The binder covers a mostly helical surface of large ribosomal subunit protein bL17, where charged and polar side chains lie beside a hydrophobic patch of leucines.

Target sequence: MRHRKANRQLRRTSEQRLALLRNLATSLIEQGAIETTEAKAKELRPFVEKLITKARTGTLHARRLAGKHVHKREAADKLFQELGPAFATRPGGYTRILKTGHRKGDGAEMARIELILS

Starting nanobody: QVQLQESGGGLVQAGGSLRLSCTTSGFDGSAWYSSWFRQAPGEEREFVGAISWAGVKTDYADSVKGRFTISRDNAKNTFYLQMNSLKTEDTAVYYCAKSTRSRSGGRVEEYNYWGQGTQVTVSS

Here is the predicted structure of the unmutated complex.
């Protein structure tokens, strides 16, 4: 009973974490930069960079796969029509993370994650 | 809200060059296209050119192609119109505009935000 309750909590936490990453990735794609905790920025980086890698290929299959995570049509269009081509010749490292200090209330380490567009 | 402000207009002799700037404030990153339009007295507002958010797409009116170049500096929230080989026909009020739609053509109604305009006068 406790084991099943703990597994259910772990699964719910994993689902909540994925939903957060999807929302953060969408915001980053729409805005070009976002501020969040350093921990979330570091977790977001590989997630969104995989999306950008799919966008570089530009295929319908890649669009469908990325669409599982990027639900807003405008964000998916920006990802595939702008970001994919913009990074087409870059070997990787599409984002940077800059530390921005600590949040007052809880002292969380904050960071800005941004797309490296020239 | 998003505010656009043009600068760099003025009087220039035919064959000369001028660079217009459009600085944006209050922008939330939703814009897809940054564009220049122009309007001569008694005429309709005319598309000059557009550049996409990441700069991968550009489009120009045939009348300015090869003479005008749009560029962007997202770090400064500014985009530009470099106008070379100016003609008296280029005399107009120039407006910067931004669209929030992923599809954008050269039509005025596709643009959500507009500057107040800057006068460019080309003398012979």
């Amino acid at each position: 009973m406790r084991h099943r309750k703990a597994n259910r909590q772990l699964r719910r936490t994993s689902e909540q974490r994925l939903a957060l990453l999807r929302n953060l990735a969408t915001s980053l794609i729409e805005q070009g930069a976002i501020e969040t905790t350093e921990a979330k920025a570091k977790e977001l980086r590989p997630f969104v960079e995989k999306l950008i890698t799919k966008a570089r290929t530009g295929t319908l299959h890649a669009r469908r796969l990325a669409g599982k995570h990027v639900h807003k049509r405008e964000a998916a269009d920006k990802l595939f029509q702008e970001l994919g081509p913009a990074f087409a010749t870059r070997p990787g490292g599409y984002t940077r993370i800059l530390k921005t200090g600590h949040r007052k209330g809880d002292g969380a380490e904050m960071a800005r994650i941004e797309l490296i567009l020239s | 809200q998003v505010q656009l402000q043009e600068s760099g207009g003025g009087l220039v002799q035919a064959g000369g060059s001028l660079r217009l700037s459009c600085t944006t404030s209050g922008f939330d990153g939703s814009a897809w296209y940054s564009s220049w339009f122009r309007q001569a007295p008694g005429e309709e507002r005319e598309f000059v050119g557009a550049i996409s958010w990441a700069g991968v797409k550009t489009d120009y009116a045939d009348s300015v192609k090869g003479r005008f170049t749009i560029s962007r500096d997202n770090a400064k929230n500014t985009f530009y119109l470099q106008m070379n080989s100016l003609k008296t026909e280029d005399t107009a009020v120039y407006y910067c505009a931004k669209s929030t739609r992923s599809r954008s053509g050269g039509r005025v109604e596709e643009y959500n935000y507009w500057g107040q305009g800057t006068q460019v006068t080309v003398s012979s």

Residues are numbered sequentially along each chain, without an antibody numbering scheme. All structures and effects on binding described here are computed predictions, with no laboratory measurement behind them.

At the start, Trp32 in the binder's CDR1 loop rests against target Asp77, Lys78 and Glu82. CDR2 surrounds that glutamate and extends Trp53 to target Leu83 and Leu117. In CDR3, Arg103 sits near another positive charge, target Arg73.

## Variant 1: A31I

What's the binding verdict on A31I, in CDR1?

Prediction: Favorable, with stronger binding. Alanine only grazes target Lys78, whereas isoleucine hydrogen-bonds to it through the backbone. The branched side chain may help by positioning the loop, although binder Lys57 loses its bond to target Gln81. This variant becomes the parent sequence, on which further mutations are made.

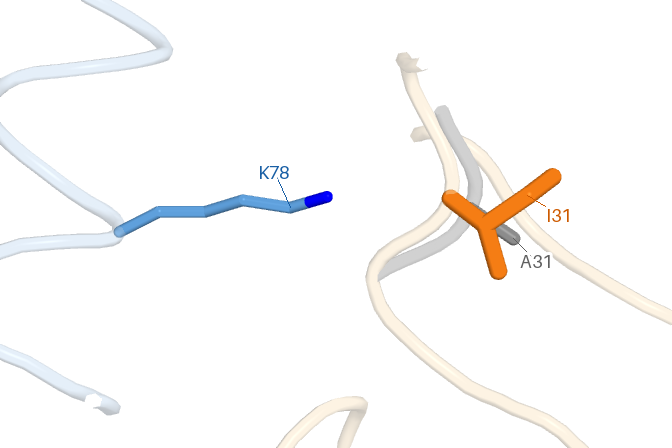
A31I beside target Lys78, with the old side chain gray, the new one orange and the target blue. In every panel, a dashed line is a polar contact in that particular model; the text counts only contacts that most of the models share.

## Variant 2: G29N

What's the verdict on G29N, also in CDR1?

Prediction: Unfavorable, with weaker binding. Glycine hardly meets the target, while asparagine adds hydrogen bonds to target Glu30 and, through its backbone, Lys78. These gains do not explain the decline; perhaps the loop needs glycine's flexibility.

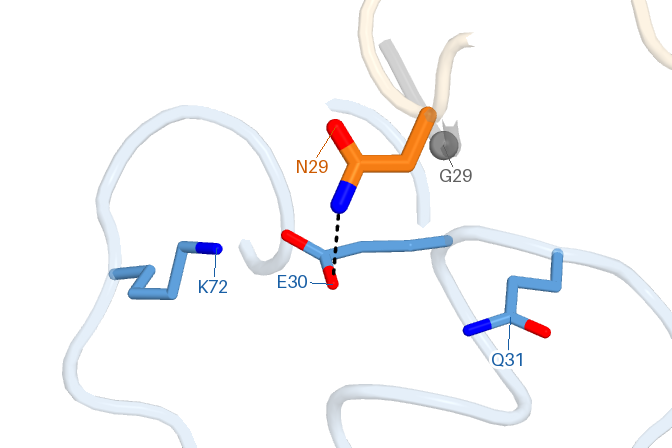
G29N with target Glu30, Gln31 and Lys72.

## Variant 3: G29S and S52R

How do G29S and the CDR2 mutation S52R affect recognition of the target?

Prediction: Recognition suffers greatly. Binder Ser29 gains contact with target Glu30, and Arg52 replaces serine's hydrogen bond to target Glu82 with a salt bridge. However, binder Trp53 loses its backbone bond to that glutamate and its contact with target Leu117. Arginine may crowd the loop, but neither mutation is tested alone.

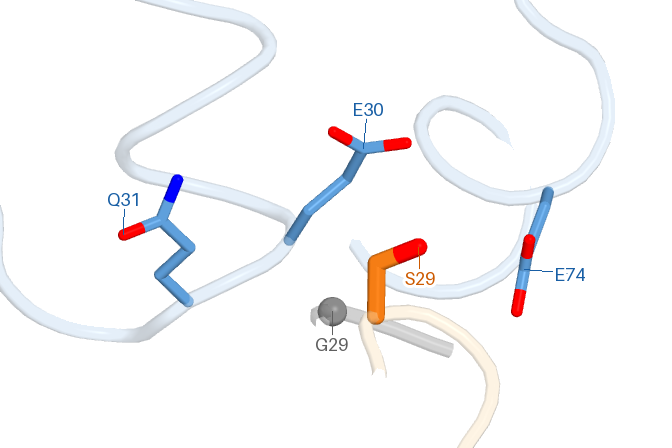
G29S with target Glu30, Gln31 and Glu74.

## Variant 4: A54S

What's the binding verdict on A54S, in CDR2?

Prediction: Unfavorable, as binding weakens. Serine keeps alanine's contacts with target Glu82 and adds a hydroxyl bond, but binder Trp53 loses its backbone bond to the same residue. The exchange may not repay the cost of taking a hydroxyl out of water.

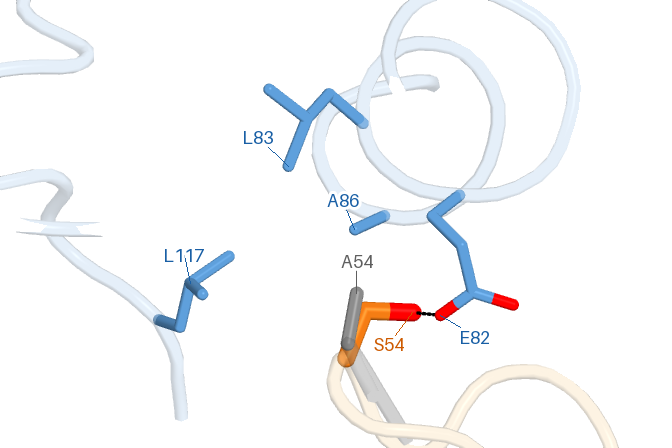
A54S with target Glu82, Leu83, Ala86 and Leu117.

## Variant 5: W53F and A54Y

What's the verdict on W53F together with A54Y?

Prediction: Favorable, as binding improves. The binder's smaller Phe53 lies against target Gln31 and Lys78, leaving the leucine patch that tryptophan covered. Binder Tyr54 takes over, reaching target Leu83, Leu115 and Leu117 and hydrogen-bonding to the backbone of target Ile29 and Gly32. A ring with a polar tip seems to suit this site. Both mutations enter the parent sequence.

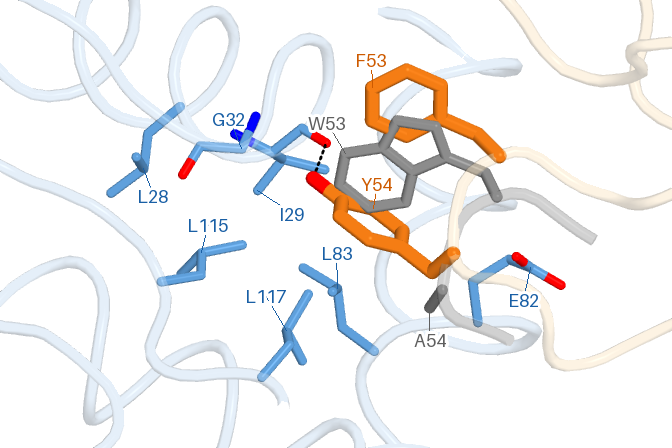
A54Y and W53F with target Ile29, Gly32, Glu82, Leu83, Leu115 and Leu117.

## Variant 6: Y54F

What does Y54F do to recognition?

Prediction: Recognition suffers sharply. Phenylalanine still touches the leucines, but without a hydroxyl it loses the bonds to the backbone of target Ile29 and Gly32. Binder Ser102 also lets go of target Asp77. Since only the hydroxyl is removed, it probably serves as an anchor.

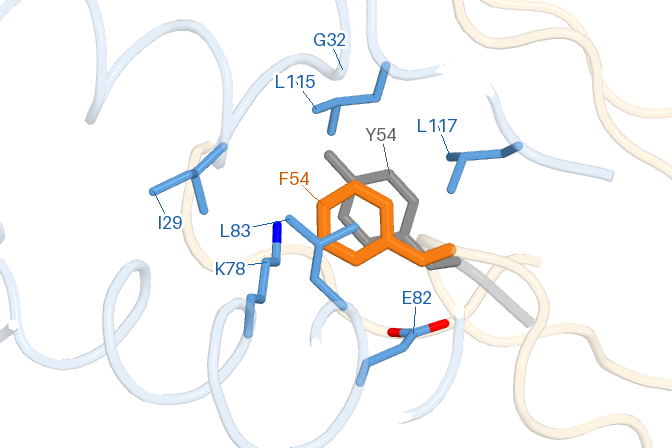
Y54F with target Ile29, Gly32, Leu83, Leu115 and Leu117.

## Variant 7: F27L, W32Y and K57T

What's the binding verdict on F27L and W32Y in CDR1, plus K57T in CDR2?

Prediction: Favorable, with stronger binding. Like tryptophan, binder Tyr32 lies along target Glu74, Asp77 and Lys78, but its hydrogen bonds go to target Gln81 and the Asp77 backbone instead of Glu74. Binder position 57 switches its bond from target Gln81 to Glu82, while position 27 makes no lasting contact either way. Their separate contributions are unknown, and all three join the parent sequence.

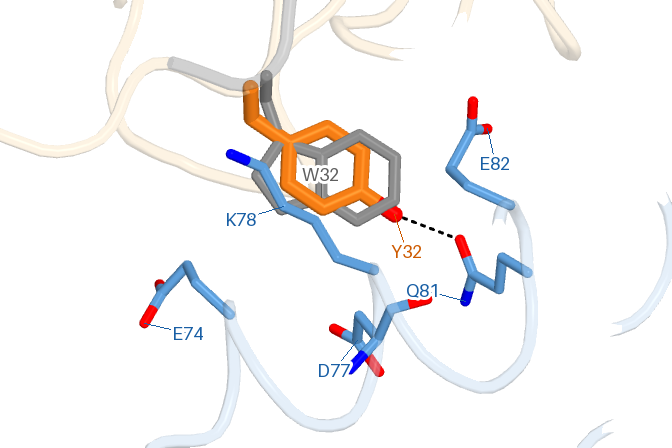
W32Y with target Glu74, Asp77, Lys78, Gln81 and Glu82.

## Variant 8: V56T and R103G

What's the verdict on V56T in CDR2 with R103G in CDR3?

Prediction: Unfavorable, with weaker binding. Threonine adds a hydrogen bond to target Glu82. Glycine removes the like charge near target Arg73, but also the packing against it. Meanwhile, binder Thr57 and Tyr32 each lose a hydrogen bond, and these losses may outweigh the gains.

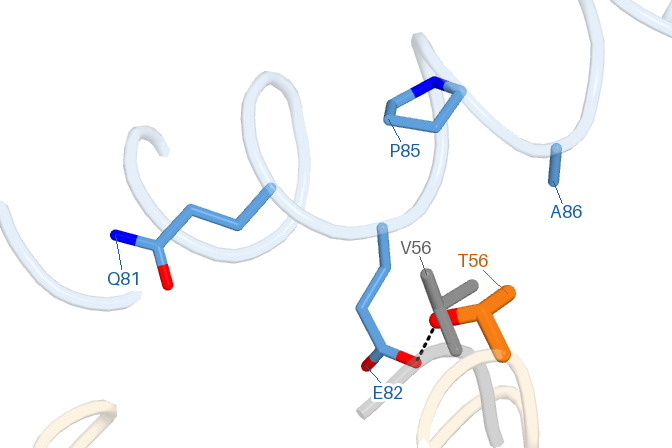
V56T with target Gln81, Glu82, Pro85 and Ala86.

## Variant 9: S30M

How does S30M, in CDR1, affect recognition?

Prediction: Recognition suffers. Methionine spreads over target Glu30, Glu74 and Lys78 but gives up serine's hydrogen bond to the lysine. A greasy side chain is plausibly a poor match for these charged neighbors.

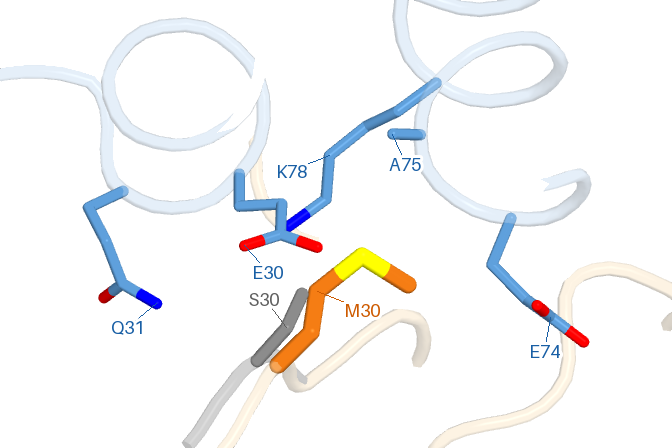
S30M with target Glu30, Glu74 and Lys78.

## Variant 10: S102Y

What's the binding verdict on S102Y, in CDR3?

Prediction: Strongly unfavorable, with much weaker binding. Serine fits against target Glu74 and Asp77, hydrogen-bonding to the latter. With tyrosine, the binder cannot be placed reliably, so its contacts are unknown. The ring may simply be too large.

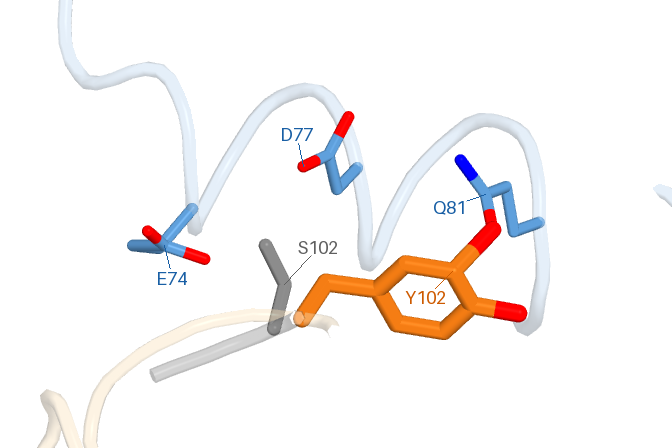
S102Y with target Glu74, Asp77 and Gln81.

## Variant 11: F53Y, V56T and T100S

What's the verdict on F53Y and V56T, combined with T100S in CDR3?

Prediction: Unfavorable, with far weaker binding. In the parent sequence, Phe53 touches target Gln31 and Lys78, Val56 touches target Glu82, and Thr100 skims target Glu74. The variant adds two hydroxyls to CDR2, but yields no dependable complex from which to read a cause.

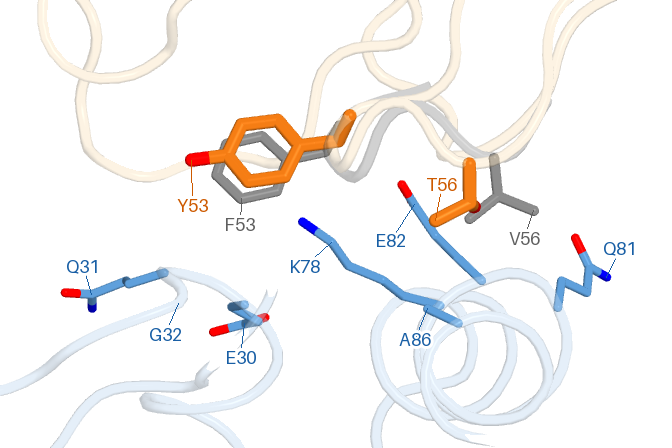
F53Y and V56T with target Gln31, Lys78, Gln81 and Glu82.

## Variant 12: I31W, S52R and Y54L

How well does the binder recognize the target with I31W, S52R and Y54L?

Prediction: Recognition falls steeply. Leucine cannot make tyrosine's hydroxyl bonds to the target backbone, and bulkier residues replace those bonded to target Lys78 and Glu82. Any of these could contribute, but the binder's placement is too uncertain to tell.

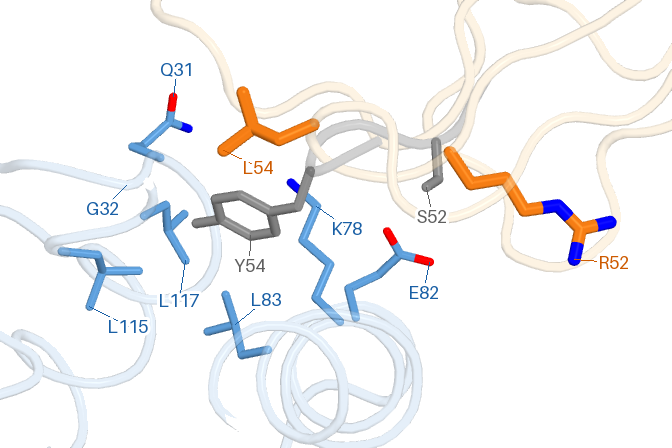
Y54L and S52R, laid onto the parent's pose, with target Gly32, Lys78, Glu82 and Leu83.

## Variant 13: F53W, Y54A and G106R

What's the binding verdict on F53W and Y54A, with G106R in CDR3?

Prediction: Unfavorable, with much weaker binding. Binder Trp53 returns to the leucine patch, while Ala54 touches only target Glu82. Neither replaces tyrosine's bonds to the target backbone, a likely reason for the drop. Binder position 106 has no stable contact before or after, though an indirect effect remains possible.

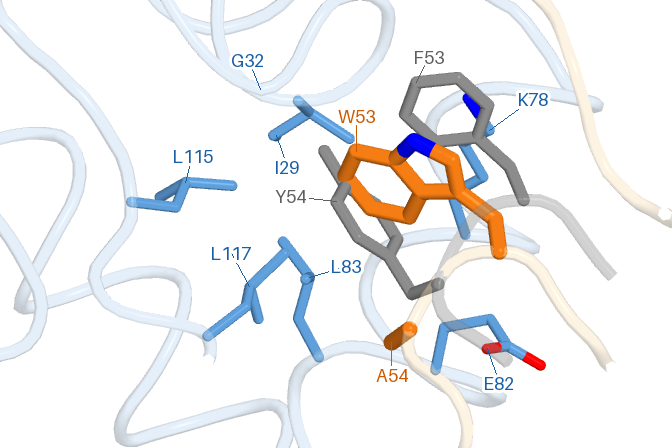
Y54A and F53W with target Ile29, Gly32, Leu83, Leu115 and Leu117.

## Variant 14: L27F, Y54A and V108E

What's the verdict on L27F and Y54A, with V108E in CDR3?

Prediction: Unfavorable, as binding weakens greatly. Alanine gives up both the leucine contacts and the bonds to target Ile29 and Gly32. Binder positions 27 and 108 make no lasting contact in either form, so losing tyrosine is the likeliest cause, though it is not isolated here.

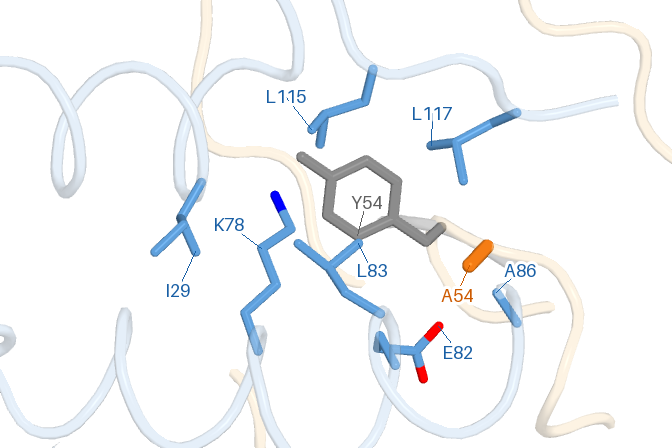
Y54A with target Ile29, Glu82, Leu83, Leu115 and Leu117.

## Variant 15: G29R, F53Y and T100N

What happens to recognition with G29R, F53Y and T100N?

Prediction: Recognition suffers badly. Binder Arg29 leans on target Gln31, which glycine only brushed, while Tyr53 and Asn100 keep their predecessors' contacts. Binder Ser30 loses its hold on target Glu30 and Lys78. This suggests a disturbed CDR1, without showing which mutation is responsible.

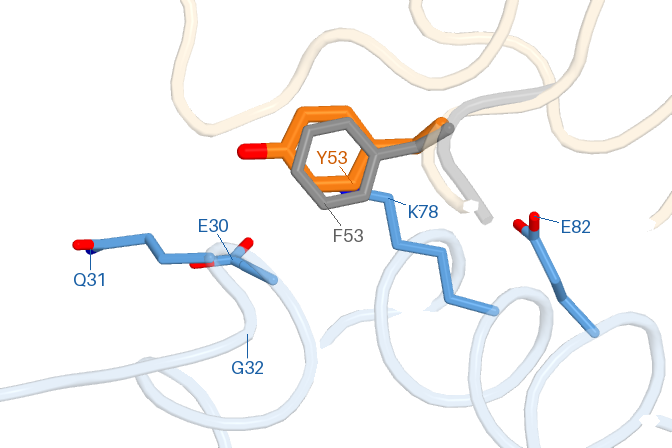
F53Y with target Gln31, Gly32, Lys78 and Glu82.

## Variant 16: Y32I, F53L and V56T

What's the binding verdict on Y32I, F53L and V56T?

Prediction: Unfavorable, with far weaker binding. The binder loses two rings that touch target Lys78, including the tyrosine bonded to target Asp77 and Gln81, and gains a hydroxyl at position 56. Smaller aliphatic side chains may cover the helix poorly, but no trustworthy arrangement emerges to confirm this.

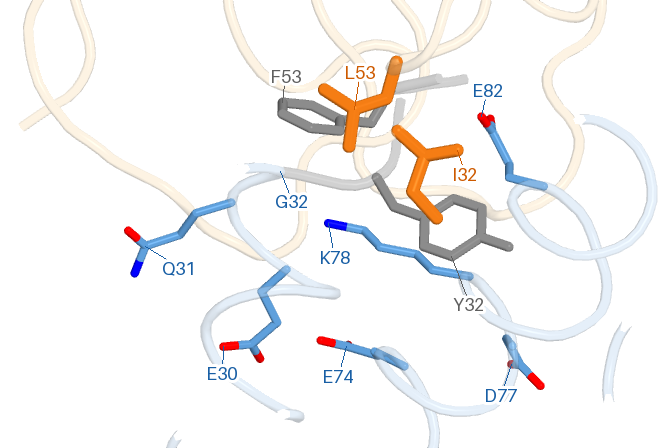
Y32I and F53L with target Gln31, Glu74, Asp77 and Lys78.

## What the predictions favor

Variant 7 is the best design overall. It carries F27L, A31I, W32Y, W53F, A54Y and K57T, and is predicted to bind far better than the start, with a confidently modelled interface.

Final sequence: QVQLQESGGGLVQAGGSLRLSCTTSGLDGSIYYSSWFRQAPGEEREFVGAISFYGVTTDYADSVKGRFTISRDNAKNTFYLQMNSLKTEDTAVYYCAKSTRSRSGGRVEEYNYWGQGTQVTVSS

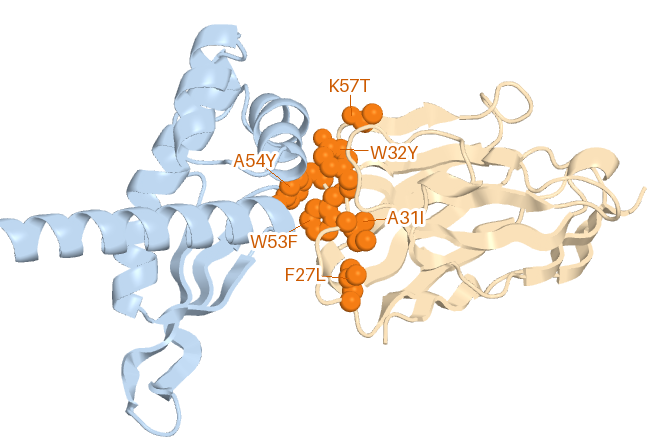
The final complex, with the target pale blue, the binder pale orange and side chains that differ from the start as orange spheres.

The predictions most clearly favor tyrosine at binder position 54, with its ring on the target's leucines and its hydroxyl bonded to the adjacent backbone. The binder's aromatic Tyr32 and Phe53 meet target Lys78, while its compact Ser52, Val56 and Thr57 hold target Glu82, although these positions are only tested in combinations. Single mutations support the binder's flexible Gly29, branched Ile31, and small, hydrogen-bonding Ser30 and Ser102.

The predictions disfavor removing the hydroxyl of binder Tyr54, replacing Gly29, or putting bulky side chains at positions 30 and 102. They also caution against adding polar bonds for their own sake, since a new bond to target Glu82 repeatedly comes with the loss of a neighboring one.